The target is the flagellar hook-basal body complex protein FliE from a Thermoplasmatota archaeon.

Target sequence, possibly a single domain: MMLILLAGMPGAGKEEFLKIARKEEYDIVRMGDVVRRRAEKKGISEKDIGTFANREREEHHGGIWADRTLSVLKEDRTVIDGIRSQSEVSIFKSELDREANIVAIHASPETRFERLKERGREDLPQTWEEFRDRDKRELDWGLGKVIARADHMIVNEGSLKEMHEKSRELLEKLELEYEDD

Starting minibinder sequence: MSLRGFSRAERRAIIEFRNLRAVLELLDIFGNGSLDEDSYDELIDNAIRRLNRFRAAVRRLRRR

Backbone model:
């Protein structure tokens, strides 16, 4: 099994990597969808999903959603989207060691802020200061370490075409490394 | 550029170089202090690890 653990800050461009992975016939498993499906079975409303996810971590362990994500993997080529902490990485690595590849998609804070503003969502930070404060908290809580320790990285500071080409090149590299093992 | 035209040893060296280049590119955009110090240090350690892997791959390639 080839497993890609996809990590990146909001606005970094993970969705563009996922588009290319889908074209290359990778299965996409979103950790947030695993949470939502479990919450639906328990009758939990959309607005309470975050609280539910946290409660499950407290009642079981910090990596419970990584464990549950592992249980629904079906395909020989899979991208797991939504990695946010080293605890999650550790669970995937302990179960899939040599087959798990951590891929970080990143861009500068300025670029990510501009991209998020273009989306126009009211739930996003409205000012640069709000964005930077939230960004720093996310990095400090664990995503910074995941990015820094990643096995593979794509810096997405350029055009959409460049991001798609970098994504294709990375997937080819991973496939050849997998074949050579 | 496709790697399929290279030997396995040549591909290893090319792949390790590309891995190193990606880490350095990431360091370039974090070099203005926008990452916490611990994560920045971790990224530097990653670059050192990648450089060592590249050196090993080049040394193995030259023995052939």
């Amino acid at each position: 099994m080839m497993l890609i653990l996809l990590a990146g800050m909001p606005g970094a461009g993970k969705e563009e990597f996922l588009k290319i992975a889908r074209k290359e016939e990778y299965d996409i498993v979103r950790m947030g969808d695993v949470v939502r499906r479990r919450a639906e079975k328990k009758g939990i409303s959309e607005k309470d999903i975050g609280t539910f996810a946290n409660r499950e971590r407290e009642e079981h362990h910090g990596g419970i959603w990584a464990d549950r994500t592992l249980s629904v993997l079906k395909e020989d080529r899979t991208v797991i989207d939504g990695i946010r902490s080293q605890s999650e990485v550790s669970i995937f690595k302990s179960e899939l060691d040599r087959e798990a590849n951590i891929v970080a998609i990143h861009a500068s804070p300025e670029t990510r802020f501009e991209r998020l503003k273009e989306r126009g969502r009211e739930d996003l930070p409205q000012t640069w200061e709000e964005f930077r404060d939230r960004d720093k908290r996310e990095l400090d809580w664990g995503l910074g370490k995941v990015i820094a320790r990643a096995d593979h990285m794509i810096v997405n500071e350029g055009s959409l075409k460049e991001m798609h080409e970098k994504s294709r090149e990375l997937l080819e590299k991973l496939e050849l490394e997998y074949e050579d093992d | 550029m496709s790697l399929r035209g290279f030997s396995r040893a040549e591909r290893r060296a090319i792949i390790e170089f590309r891995n190193l280049r990606a880490v350095l590119e990431l360091l370039d955009i974090f070099g203005n202090g926008s990452l916490d110090e611990d994560s920045y240090d971790e990224l530097i350690d990653n670059a050192i690890r990648r450089l060592n892997r590249f050196r090993a791959a080049v040394r193995r390639l030259r023995r052939r």

No binding was measured; all structures and outcomes described here are computed predictions.

Carrying Leu26Phe + Asp36Ser, the binder is predicted to bind worse than the reference, meaning the best design so far and here the starting one. Leu26, in the binder's first helix, rests against the target's His106, Met153 and Val155. Phenylalanine also reaches target Ala104 and Ile147, while serine at loop position 36 gives up a faint contact with target Leu139. The ring may fit less well despite touching more, but the two effects cannot be separated.

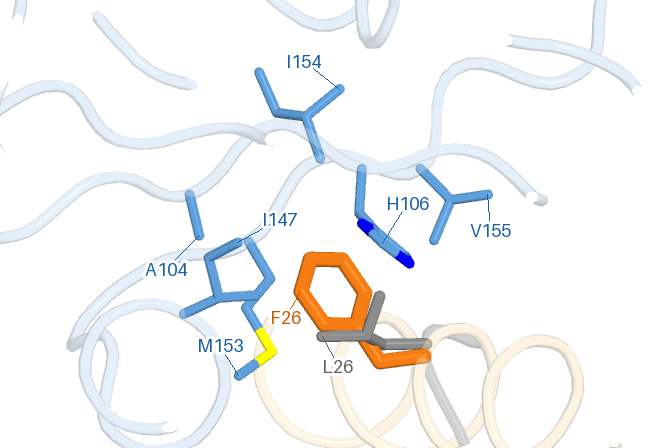
Leu26Phe near target Ala104, His106, Ile147, Met153 and Val155, with the old side chain gray, the new one orange and target residues blue. Only one of the repeated predictions is pictured each time, with dashes for its possible hydrogen bonds; the description keeps to bonds found in a majority of the models.

In simulations of the complex, the Leu26Asp variant is predicted to bind far less favorably than the reference. No reliable pose emerges, so its contacts cannot be read. A likely cause is the cost of stripping water from a carboxylate to place it against the target's nonpolar Met153 and Val155.

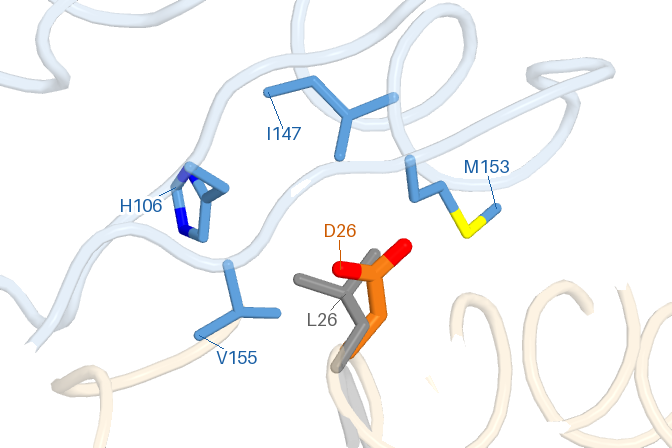
Leu26Asp laid onto the earlier design's pose, with target His106, Ile147, Met153 and Val155.

With Ala22Asp, predicted binding moves upward, and this variant becomes the reference. Alanine in the first helix lies against target Met153, whereas aspartate only grazes Met153 and Val155. Elsewhere, binder Phe30 meets target Ile147 and binder Glu42 pairs with target Lys145, while some other packing is lost. The local contacts do not explain the gain.

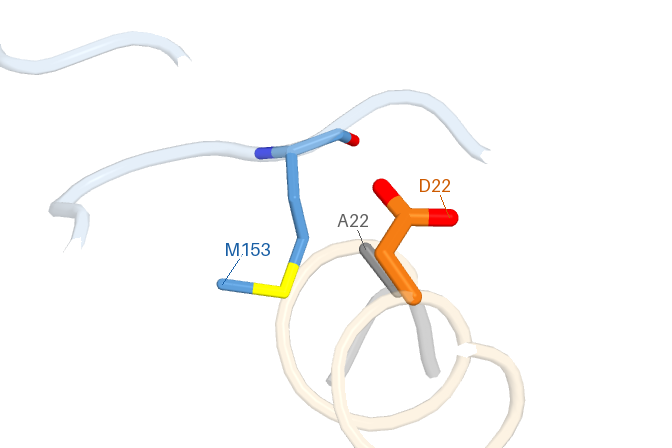
Ala22Asp beside target Met153.

Carrying Leu26Ala + Leu35Asp, the binder is expected to bind worse than the reference. Ala26 keeps target Met153 but falls short of His106 and Val155. In the binder's loop, Leu35 covers target Gly144, whereas Asp35 merely brushes target Arg132. Both mutations remove nonpolar surface from the interface, so either could account for the decline.

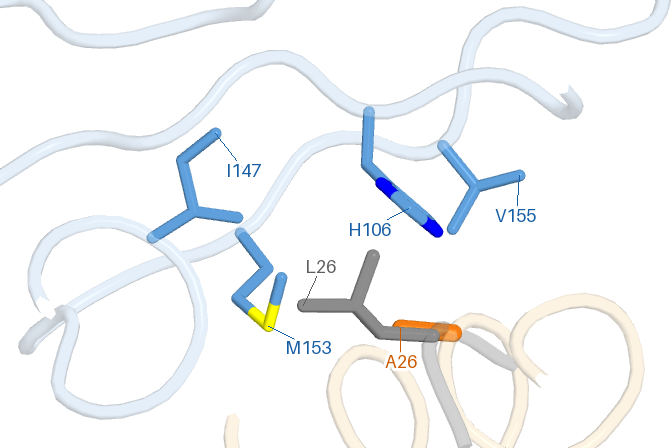
Leu26Ala with target His106, Ile147, Met153 and Val155.

In the modelled complex, the Arg4Asn + Val23Ile variant binds far less favorably than the reference. Asparagine in the binder's N-terminal loop loses arginine's marginal contact with target Glu172, and hydrogen bonds from binder Ser2 and Leu3 to that glutamate also disappear. In the first helix, Ile23 meets target Met153 as valine does. A loosened N-terminus and crowding at position 23 are both plausible causes.

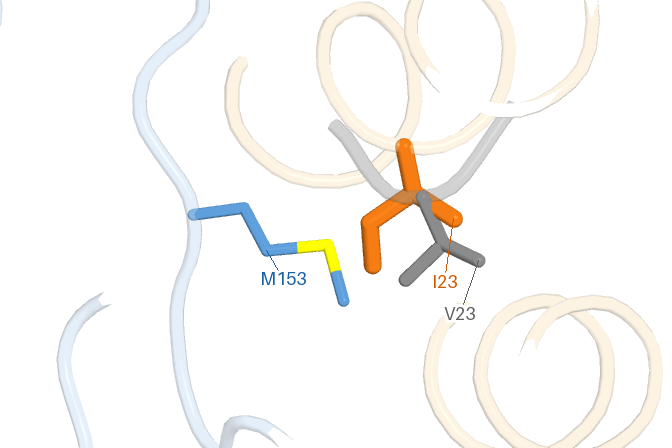
Val23Ile beside target Met153.

For Leu43Met, the direction of predicted binding is steeply downward. Both side chains reach target Ala148 from the second helix, but the pose shifts: binder Val23 leaves target Met153 and binder Leu26 leaves target His106, while new contacts form near the target's C-terminus. The longer, unbranched methionine seems to disturb how the whole binder sits.

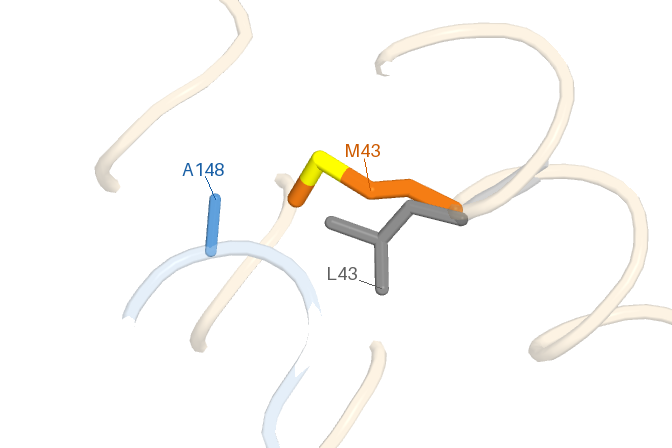
Leu43Met beside target Ala148, with the old binder laid onto the new pose.

Carrying Glu25Val, the binder is predicted to bind far worse than the reference. Glu25, in the first helix, does two jobs, lying along target Val155 and forming a salt bridge with target Lys166. Valine preserves only the packing, which suggests that the charge pair matters greatly at this edge of the nonpolar patch.

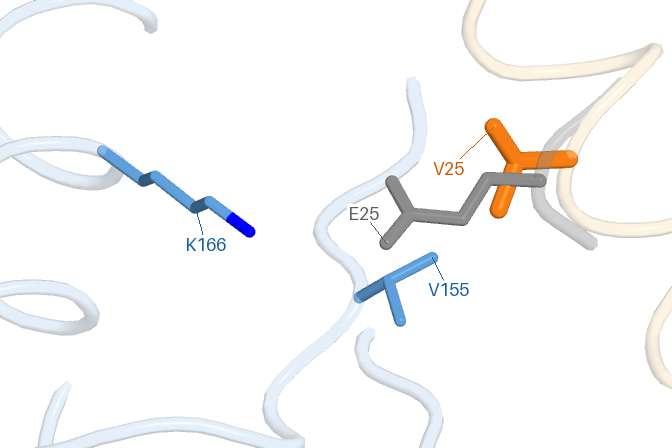
Glu25Val with target Val155 and Lys166.

In simulations with the target, the Ile29Gly + Phe30Ser variant is predicted to bind more favorably than the reference, and replaces it. Ile29, at the end of the first helix, contacts target Ser108, Val155 and Glu157, and the adjoining loop residue Phe30 contacts target His106 and Ile147. Afterwards, the Gly29 backbone hydrogen-bonds to His106, which Ser30 only skims. Binder Arg21 also gains a salt bridge with target Glu169, and binder Ser39 engages target Gly144 and Lys145. Removing bulk may let both helices settle better.

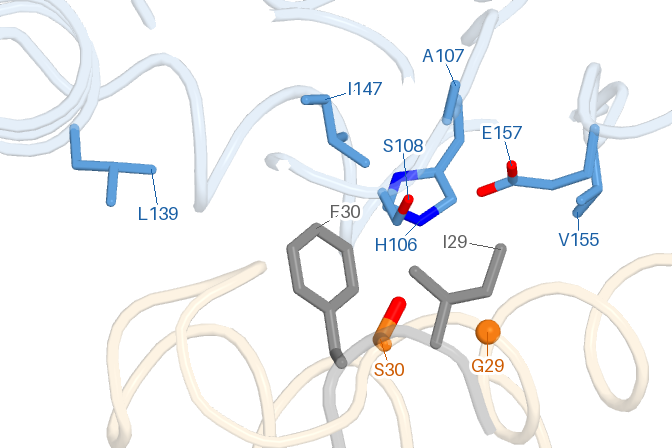
Ile29Gly + Phe30Ser near target His106, Ser108, Ile147, Val155 and Glu157.

With Leu3Ile + Gly29Arg, computed binding rises, and both mutations pass into the reference. Ile3, in the N-terminal loop, rests on target Leu176 just as leucine does, and binder Ser2 recovers its hydrogen bond to target Glu172. Arg29 keeps the backbone bond to target His106 and restores packing against Val155. Arginine also suits a helix better than glycine, although either mutation could supply the gain.

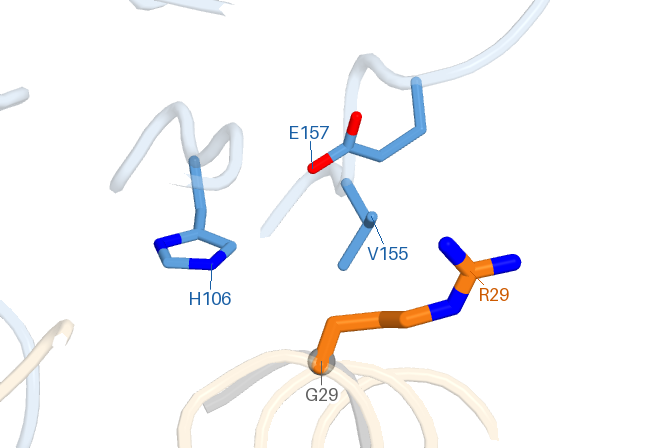
Gly29Arg with target His106, Val155 and Glu157.

Carrying Arg29Gly + Ser39Asp, the binder is expected to bind worse than the reference. Position 29 loses its contact with target Val155. In the second helix, Asp39 retains serine's contacts with target Gly144 and the Lys145 backbone, and adds a salt bridge to that lysine. The new charge pair apparently cannot offset the costs, which may include binder Leu35 parting from target Ile147.

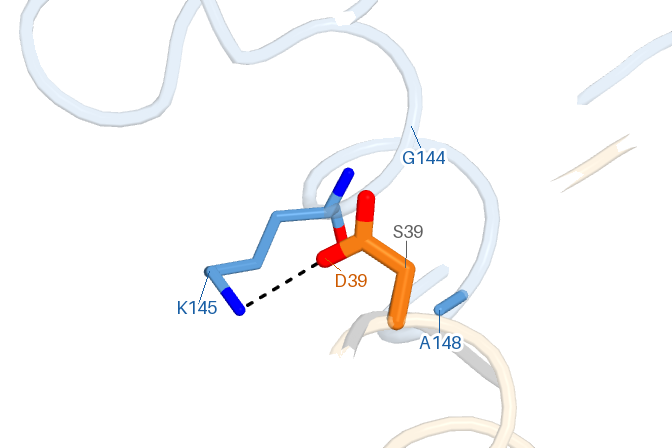
Ser39Asp with target Gly144, Lys145 and Ala148.

In the modelled complex, the Arg12Lys + Ile15Asp variant binds far less favorably than the reference. Both sites lie in the first helix. Lys12 fails to keep arginine's salt bridge with target Glu177. Ile15 lies across target Lys173 and Glu177, and aspartate, though still touching the lysine, brings a negative charge close to the glutamate. Trading attraction for repulsion probably loosens this end of the binder, whose N-terminal loop also releases target Glu172 and Leu176.

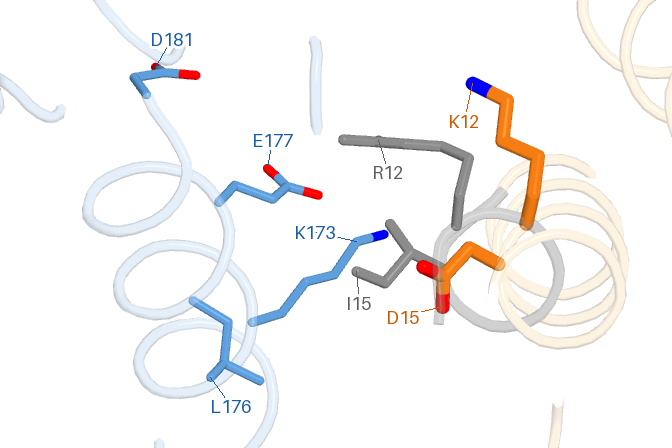
Arg12Lys + Ile15Asp with target Lys173, Leu176, Glu177 and Asp181.

For Ser34Glu + Glu42Ala, predicted binding falls sharply. In the binder's loop, Ser34 touches target Pro109; glutamate extends to His106 and Ser108 but approaches the like charge of target Glu110. In the second helix, Ala42 forfeits glutamate's packing against target Lys145 and its salt bridge with Arg149. Both mutations appear to worsen the match of charges.

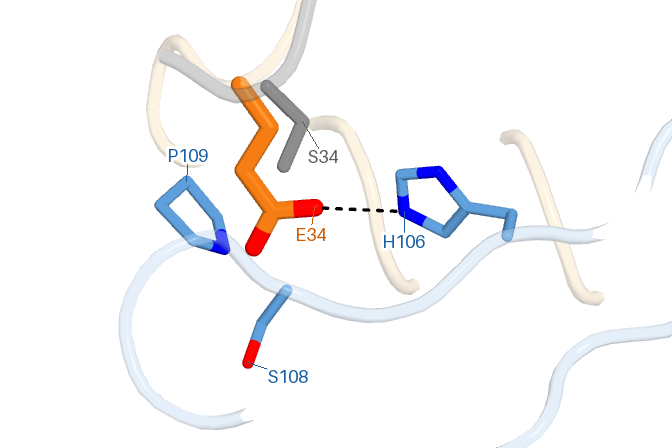
Ser34Glu with target His106, Ser108 and Pro109.

Carrying Asp22Ala + Glu42Ala, the binder is predicted to bind worse than the reference. In the current reference, Asp22 rests against target Met153 and forms a salt bridge with target Lys173. Ala22 keeps only the packing, and Ala42 again loses the bridge to target Arg149. Each helix thus gives up an acidic partner for a basic target residue, and either loss may contribute.

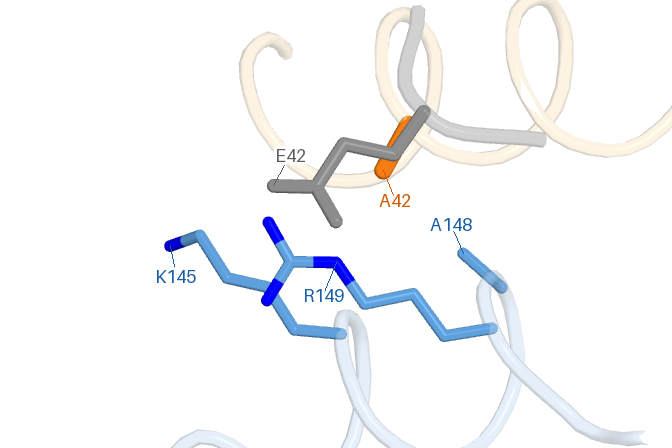
Glu42Ala with target Lys145, Ala148 and Arg149.

In simulations of the complex, the Asp22Ser variant is expected to bind less favorably than the reference. Serine scarcely reaches target Met153 and cannot form the salt bridge with Lys173, and the neighboring pair between binder Arg21 and target Glu169 also breaks. This single mutation suggests that position 22 benefits from a negative charge, for which a small polar group is no substitute.

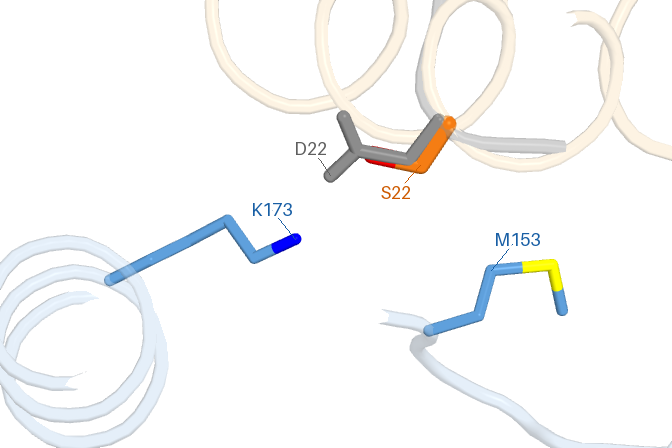
Asp22Ser with target Met153 and Lys173.

With Arg18Asn + Asn46Leu, computed binding moves steeply downward. In the first helix, position 18 loses only a slight contact with target Glu169. In the second, Asn46 hydrogen-bonds to the backbone of target Ala148 and Ala150, which a leucine side chain cannot do; Leu46 just brushes target Ala148 and Met153. The missing bonds are a likely cause, though binder Ser2 and Arg4 lose their contacts too.

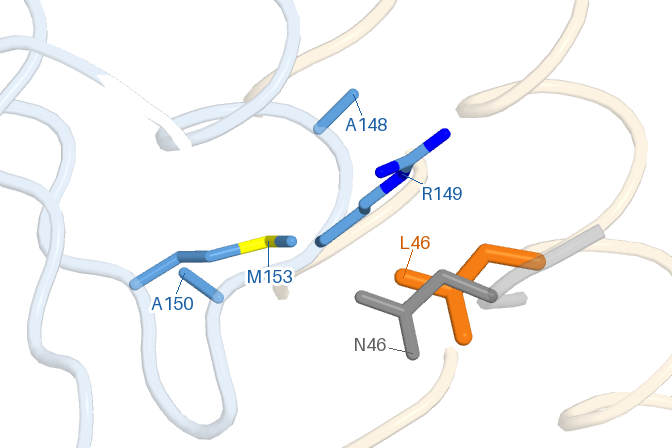
Asn46Leu with target Ala148, Arg149, Ala150 and Met153.

Carrying Arg8Tyr + Leu26Tyr, the binder is predicted to bind worse than the reference. Tyr8, early in the first helix, still touches target Asp180 but lacks arginine's hydrogen bond to its backbone. Tyr26, like phenylalanine earlier, adds target Ala104 and Ile147 to leucine's contacts, while binder Asp22 comes away from target Met153. An aromatic ring may be too bulky here, although neither ring is tested alone.

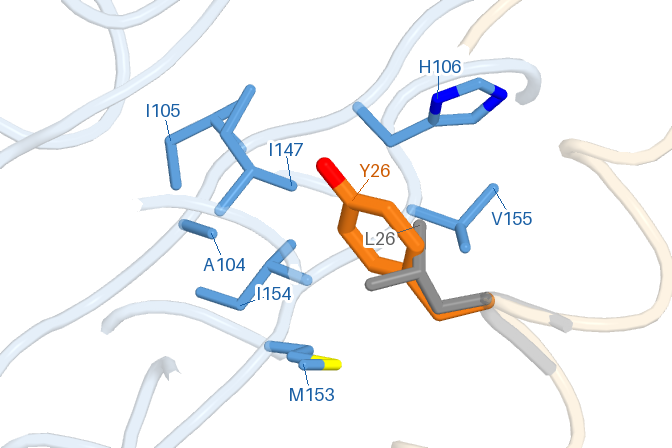
Leu26Tyr near target Ala104, His106, Ile147, Met153 and Val155.

In the modelled complex, the Glu42Asp variant binds about as favorably as the reference, and the mutation is not carried forward. The shorter acid in the second helix retains the salt bridge with target Arg149, and exchanges packing against target Lys145 for a salt bridge. Charge seems to matter more than reach at this position.

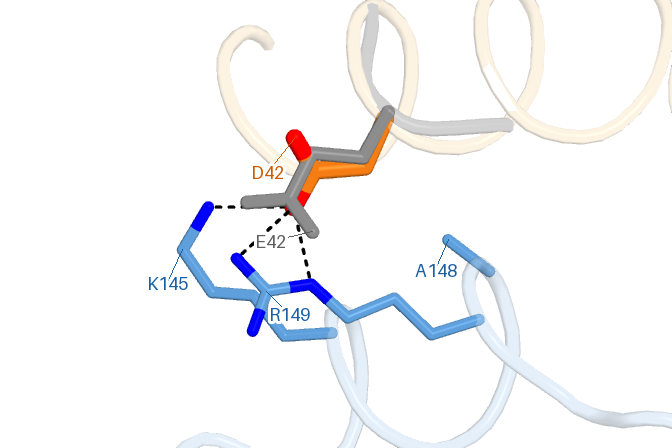
Glu42Asp with target Lys145, Ala148 and Arg149.

The best design overall differs from the start by Leu3Ile + Ala22Asp + Ile29Arg + Phe30Ser. It is predicted to bind far better than the starting binder, and its interface is modelled with confidence.

Final sequence: MSIRGFSRAERRAIIEFRNLRDVLELLDRSGNGSLDEDSYDELIDNAIRRLNRFRAAVRRLRRR

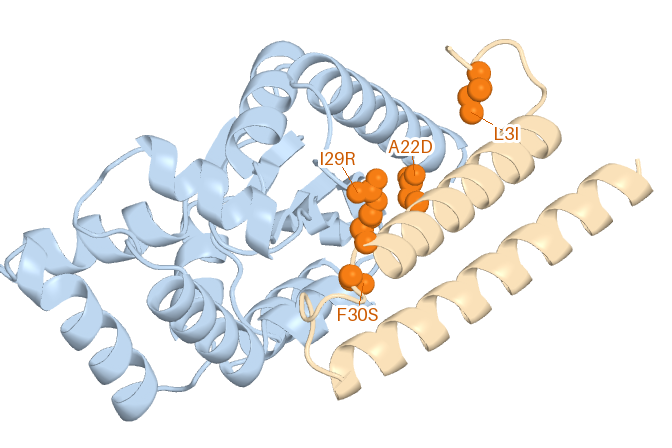
The whole final complex, with the target pale blue, the binder pale orange and the side chains that differ from the start as orange spheres.

The predictions favor a binder that covers the target's His106, Met153 and Val155 with aliphatic side chains of moderate size, Val23 and Leu26, while Leu43 sits against target Ala148. Around this core they favor complementary charges: acids at binder positions 22, 25 and 42 facing target Lys173, Lys166 and Arg149, respectively, with either aspartate or glutamate serving at 42. Along the target's acidic C-terminal helix, the favored design places arginines at positions 4, 8, 11 and 12, together with nonpolar side chains at 3 and 15.

Backbone hydrogen bonds complete the fit. Binder Ser39, Asn46 and Arg50 bond to the target's main chain, and the binder's own backbone at position 29 bonds to target His106, with arginine at 29 and a small serine at 30 in the best combination found.

The predictions argue most directly against aspartate at 26, methionine at 43 and removal of the acids at 22 and 25. Paired mutations also caution against alanine or aromatic rings at 26, acids at 15, 34 or 35, and loss of the acid at 42 or the amide at 46. On this surface, matching size and charge appears to count for more than simply touching additional residues.